Our target today is a PqqD family protein from the Asgard group, possibly one domain of a longer chain, and our binder is a 77-residue minibinder. Everything I show, poses and outcomes alike, is a structure prediction model's opinion of the interface; nothing here has been measured in a lab.

The target sequence: MDLDVRPIHSGQRVGLELSRRQIVLKNEEGDTKEVAPLVYVVWRKCNSENTVNDLIEYCVDRTRKSKEFISGIVFDILKDLKNTGFLEY

The starting binder: NEIKERQKAFQKLIKEIIEIMKKEGPEAVIKAFDKIKDPEEKDDFFNAVHLAYGKAPSKKLAKDFKETLKILFKEYQ

Let me show you how the starting design sits. Helix 1 of the binder runs along the target's V60–K65 stretch: R6 pairs with D61, Q7 reaches backbone there with its side chain, F10 lies on R62, and Q11 meets R64. Helix 3 brings acids, E40 and D44 to R62 and D43 to R44, then F46 on Y40, H50 on P37, and Y53 on L18 and R21. Helix 4 and the tail finish the job: K66, L69 and K70 touch L18, F73 covers R13, G15 and L16, and Y76 and Q77 hold R13 and R44.

Each design changes the incumbent, the best binder so far. Whether any of them really binds is unknown.

## Design 1: positions 40 and 44

We begin with E40M/D44L on helix 3. In the incumbent, E40 packs on the target's Y58 and forms a salt bridge with R62; D44 hydrogen-bonds to Y58 and also pairs with R62.

Carrying E40M/D44L, the binder is predicted to be impaired in binding relative to the incumbent, which stays. The model doesn't settle on a placement for either new side chain. A likely reason is that two uncharged residues leave R62 without its acidic partners.

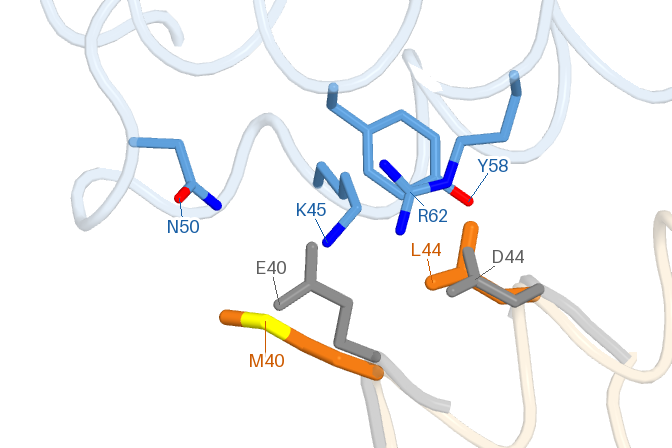
E40M/D44L laid onto the earlier pose, with the old side chains gray, the new ones orange, and the target's K45, Y58 and R62 among the residues in blue. These views use one predicted model apiece and draw its polar contacts as dashes; the text goes by what most predictions agree on, which may be fewer bonds.

## Design 2: positions 40 and 73

Now E40F/F73E. E40 is the R62 partner we just met. F73, on helix 4, packs on the target's R13, G15 and L16, and its backbone hydrogen-bonds to R13.

The likely effect of E40F/F73E is that binding gets weaker, so the incumbent stays. Again there is no trustworthy position for the new residues. Perhaps a charged glutamate is a poor replacement for phenylalanine beside L16, but the loss of E40 is mixed in.

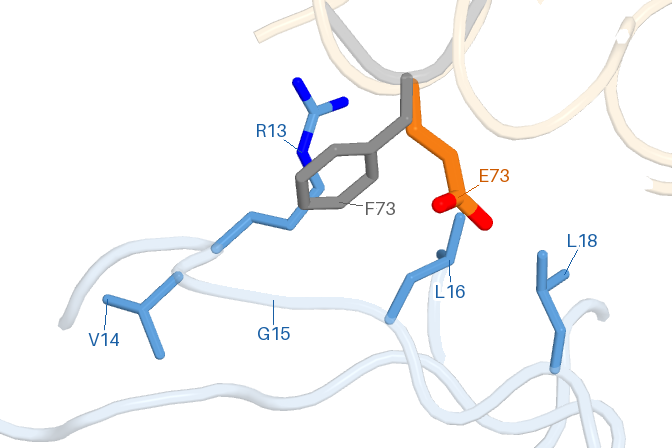
F73E laid onto the earlier pose, near the target's R13, G15, L16 and L18.

## Design 3: positions 73 and 77

Next, F73V/Q77Y. F73 has the contacts just described; Q77, in the tail, hydrogen-bonds to the target's R44 through its own backbone.

F73V/Q77Y against the target: predicted unfavorable. The incumbent stays, and the new contacts are unresolved. Valine keeps the greasy character but is smaller and lacks the ring, which may leave R13 and L16 less well covered. The share owed to Q77Y can't be separated.

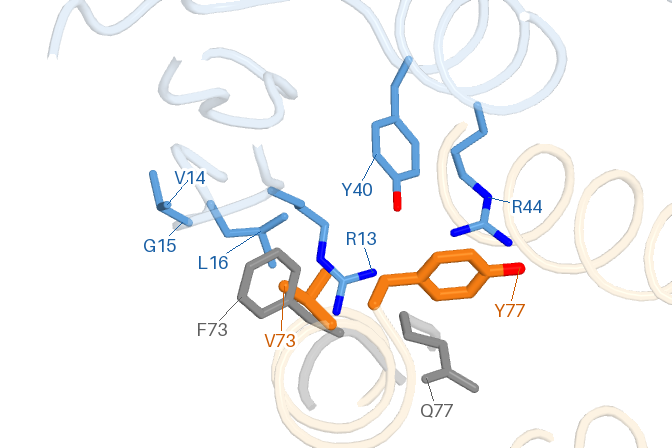
F73V/Q77Y laid onto the earlier pose, with the target's R13, L16, Y40 and R44.

## Design 4: positions 66 and 70

Here we take K66Q/K70E on helix 4. Both lysines pack on the target's L18.

K66Q/K70E appears inconsequential for binding, in the model's view, and the incumbent is kept. Q66 and E70 both still pack on L18. Elsewhere, E40 loses its contacts with Y58 and R62, and D43 loses V41. The kept L18 contacts fit a neutral result, but the contacts don't explain why those losses carry no visible penalty.

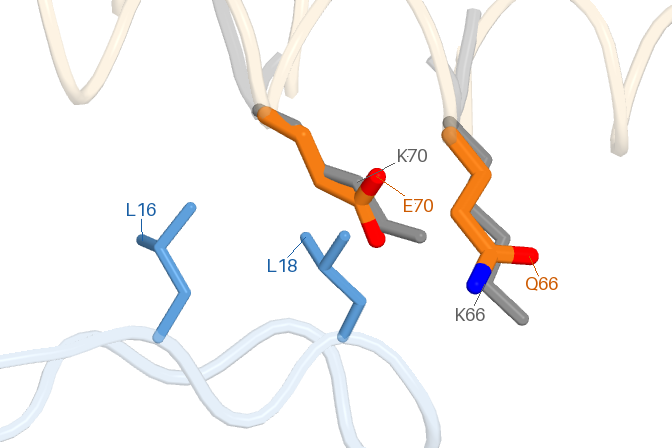
K66Q/K70E beside the target's L16 and L18.

## Design 5: positions 40 and 77

Back to helix 3 and the tail with E40R/Q77N. E40 packs on Y58 and pairs with R62; Q77 offers its backbone to R44.

If the binder is given E40R/Q77N, it will likely bind the target worse. The incumbent stays. Neither new residue has a dependable pose, but the charge argument is simple: arginine at 40 would put positive near positive R62. Q77N may contribute too.

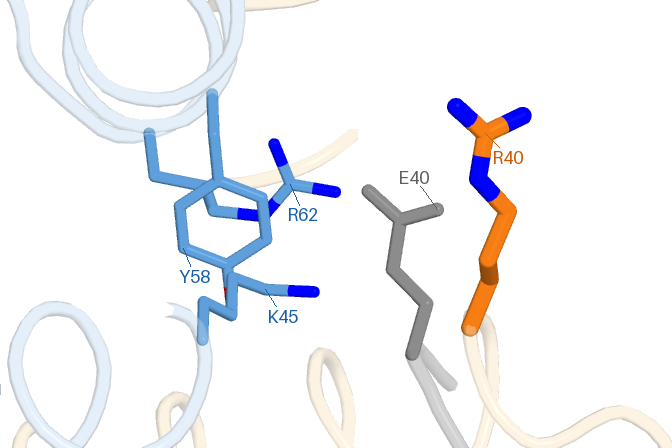
E40R near the target's K45, Y58 and R62.

## Design 6: positions 47, 70 and 73

Three substitutions now: N47R/K70Y/F73R. N47 only grazes the target's P37, L38 and V41, K70 packs on L18, and F73 covers R13, G15 and L16.

Carrying N47R/K70Y/F73R, the binder is predicted to be impaired in binding relative to the incumbent, which we retain. The new side chains can't be placed with confidence. One plausible factor is arginine at 73 facing the target's R13, like charge against like, though no single substitution is isolated.

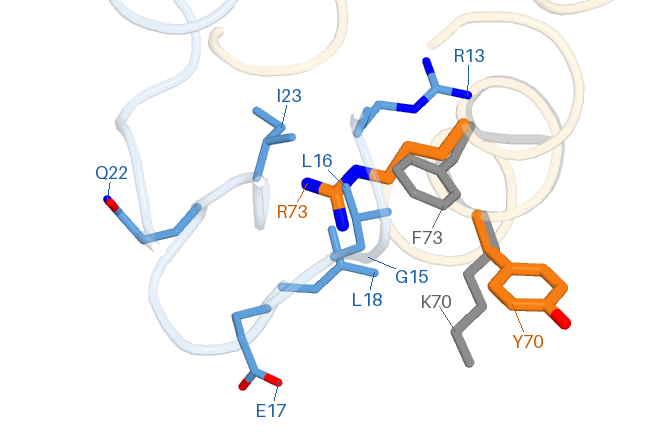
K70Y/F73R laid onto the earlier pose, around the target's R13, L16, L18 and I23.

## Design 7: positions 44, 76 and 77

The next design is D44W/Y76E/Q77D. D44 serves Y58 and R62. Y76 packs on the target's Y40 and R44, hydrogen-bonds to R44, and gives a backbone hydrogen bond to R13. Q77 gives its backbone to R44.

The likely effect of D44W/Y76E/Q77D is that binding gets weaker; the incumbent stands. No reliable new contacts emerge. Added acids near R13 and R44 might sound attractive, so the loss may lie in D44's missing charge or Y76's missing ring.

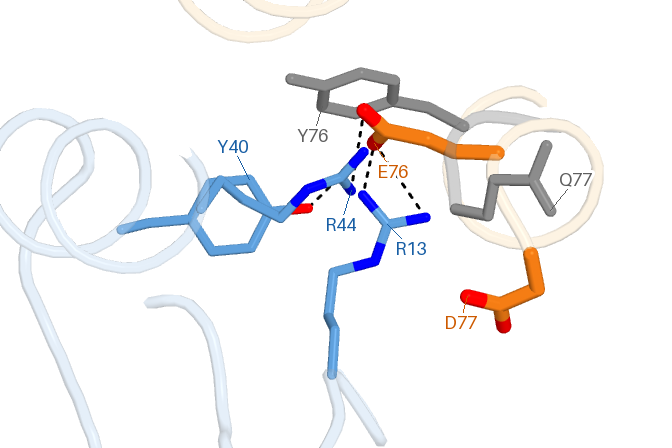
Y76E/Q77D beside the target's R13, Y40 and R44.

## Design 8: positions 3, 10 and 76

On to I3M/F10I/Y76F. I3 makes only slight contact with the target's V60 and D61, F10 packs on R62, and Y76 holds Y40, R44 and R13 as before.

I3M/F10I/Y76F against the target: predicted unfavorable. We stay with the incumbent. The model gives no firm contacts for the replacements. Y76F removes the hydroxyl and F10I removes a ring, and either could matter at an arginine.

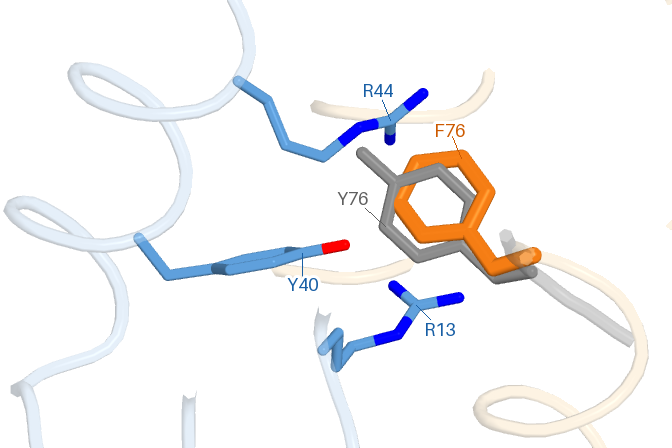
Y76F near the target's R13, Y40 and R44.

## Design 9: positions 47 and 51

Now N47L/L51A, both on helix 3. N47 grazes P37, L38 and V41; L51 has no steady contact with the target.

N47L/L51A appears strongly beneficial to binding, a large predicted gain, and it becomes the incumbent. L47 now packs on P37, L38, V41 and Y58, A51 lightly meets R21, and the binder's F46 adds I23. The likely reason is that a greasy leucine suits this largely nonpolar patch better than a polar asparagine, although L51A comes along with it.

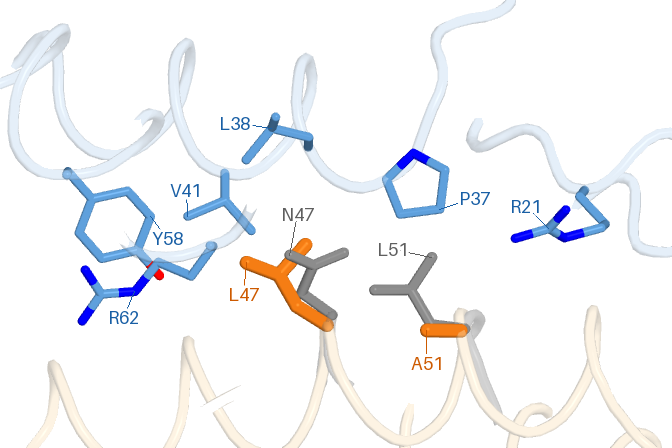
N47L/L51A with the target's R21, P37, L38, V41 and Y58.

## Design 10: positions 11 and 70

From this new incumbent, we take Q11Y/K70F. Q11 packs on the target's R64, and K70 on L18.

If the binder is given Q11Y/K70F, it will likely bind the target worse, so L47 and A51 carry on without it. Yet Y11 packs on T63 and R64, F70 on L16 and L18, and H50 gains I23. Q7 loses R64, while K55 no longer sits near that like charge. On balance the contacts don't explain the drop.

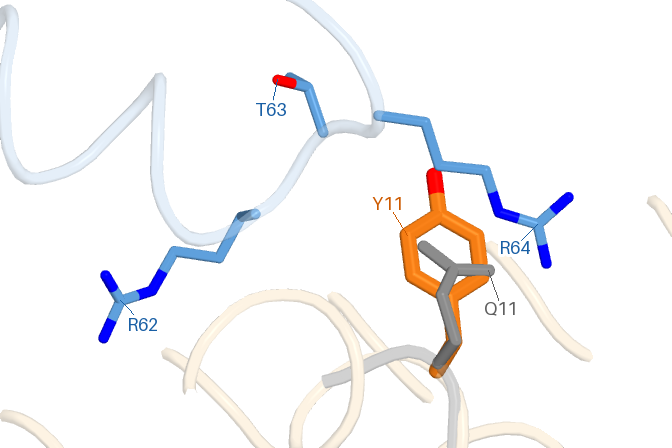
Q11Y beside the target's R62, T63 and R64.

## Design 11: positions 7 and 69

Next is Q7E/L69Y. Q7's side chain hydrogen-bonds to the backbone of the target's V60, T63 and K65, and packs on D61, T63 and R64. L69 packs on L18.

Carrying Q7E/L69Y, the binder is predicted to be severely impaired in binding relative to the incumbent, which remains. Neither new side chain gets a clear placement. Glutamate is similar in size to glutamine but trades the amide for a negative charge, which may upset the backbone bonds and sit badly near D61.

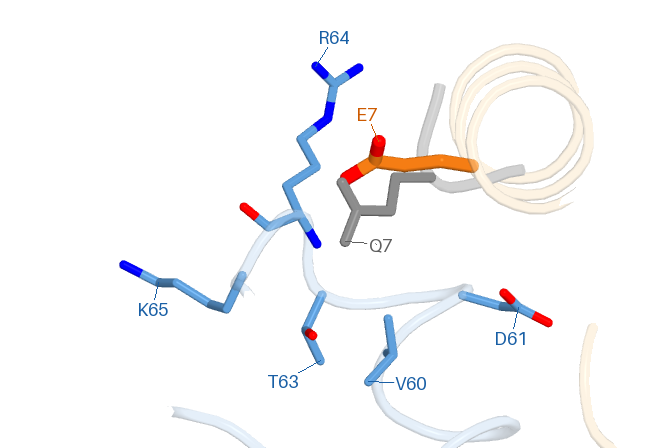
Q7E near the target's V60, D61, T63 and K65.

## Design 12: positions 10 and 44

Here come F10E/D44L. F10 packs on R62, and D44 bonds to Y58 and pairs with R62.

The likely effect of F10E/D44L is that binding gets much weaker, and the incumbent is unchanged. The poses of E10 and L44 are uncertain. A new acid at 10 evidently doesn't rescue the pair, perhaps because R62 loses both an aromatic neighbor and an established acidic one.

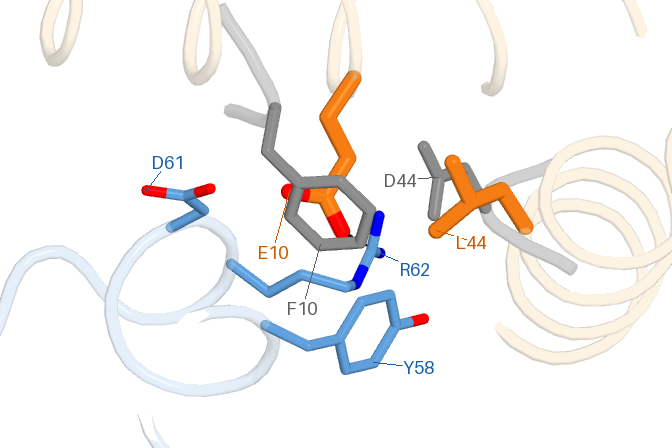
F10E/D44L around the target's Y58, D61 and R62.

## Design 13: positions 3, 10 and 11

All on helix 1: I3L/F10E/Q11N. I3 lightly brushes V60 and D61, F10 packs on R62, and Q11 packs on R64.

I3L/F10E/Q11N against the target: predicted strongly unfavorable. The incumbent holds. New contacts can't be read with confidence. F10E again removes the ring over R62, and the shorter N11 may reach R64 less well; the design can't divide the blame.

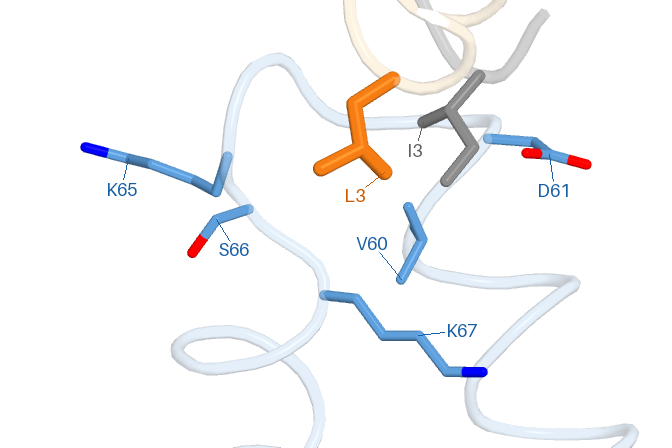
I3L laid onto the earlier pose, near the target's V60, D61 and K65.

## Design 14: positions 7 and 50

Now Q7E/H50I. Q7 holds the V60, T63 and K65 backbone, while H50 packs on the target's P37.

Q7E/H50I appears highly detrimental to binding, by prediction, and we keep the incumbent. Neither replacement has a settled pose. The charge at position 7 is again a plausible culprit, but H50I isn't tested alone.

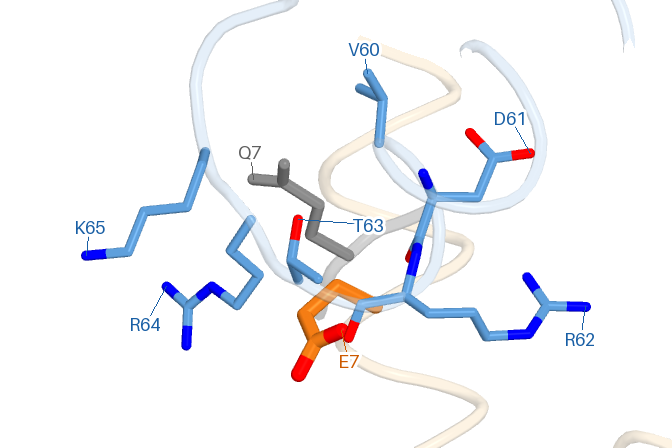
Q7E beside the target's V60, D61, T63 and K65.

## Design 15: positions 50 and 54

Staying on helix 3, we have H50F/G54A. H50 packs on P37, and G54 only skims R21.

If the binder is given H50F/G54A, it will likely bind the target better, and this becomes the incumbent. F50 packs on L16, L18, R21, I23 and P37; A54 packs on R21; Y53 gives up L18. A large nonpolar ring probably suits this mostly greasy surface, with G54A a possible helper.

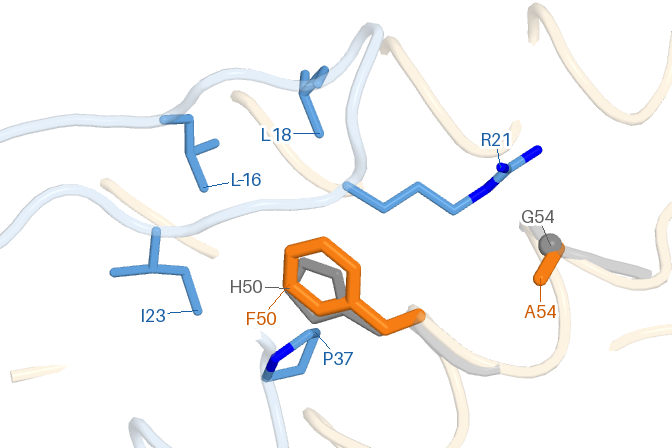
H50F/G54A with the target's L16, L18, R21, I23 and P37.

## Design 16: positions 3, 21 and 75

The last design is I3T/M21Q/E75K. I3 barely meets V60 and D61; M21 and E75 have no steady target contact.

Carrying I3T/M21Q/E75K, the binder is predicted to be improved in binding relative to the incumbent, and it takes over. T3 keeps the same faint contacts, Q21 and K75 still make none, and Q7 loses R64. The contacts don't explain this gain.

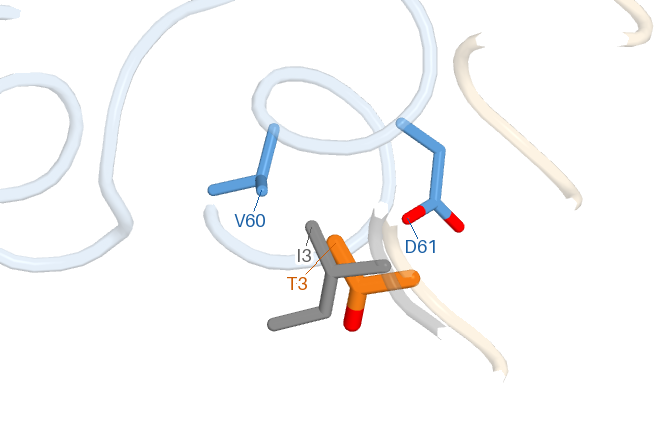
I3T near the target's V60 and D61.

## Where we end up

That final design is the overall best, predicted far better than the start. It carries I3T, M21Q, N47L, H50F, L51A, G54A and E75K.

The final binder: NETKERQKAFQKLIKEIIEIQKKEGPEAVIKAFDKIKDPEEKDDFFLAVFAAYAKAPSKKLAKDFKETLKILFKKYQ

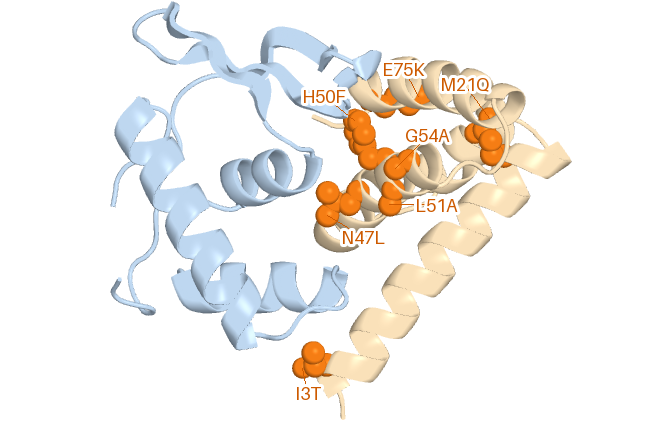
The whole final complex, target pale blue and binder pale orange, with the changed side chains as orange spheres.

## What this target wants

The predictions favor a greasy center with polar and charged edges. At binder positions 47 and 50, leucine and phenylalanine suit the target's P37, V41 and I23 region; small alanines at 51 and 54 accompany those gains.

Around R62, keep acids at 40 and 44 and an aromatic at 10. Every replacement tried there loses, though always in company. Glutamine at 7 looks valuable for the V60–K65 backbone: both designs with glutamate there fall far. Keep Q11 too, with less certainty.

At 73, keep phenylalanine; valine, glutamate and arginine all appear in weaker designs. Y76 also looks worth keeping for Y40 and R44. Q77 bonds through its backbone, so its side chain's role stays unclear.

Positions 66 and 70 tolerate glutamine and glutamate together, but more contact at 70 is no guarantee of a gain. Above all, avoid positive charge facing R62 or R13, and avoid trading away the acids that meet R62.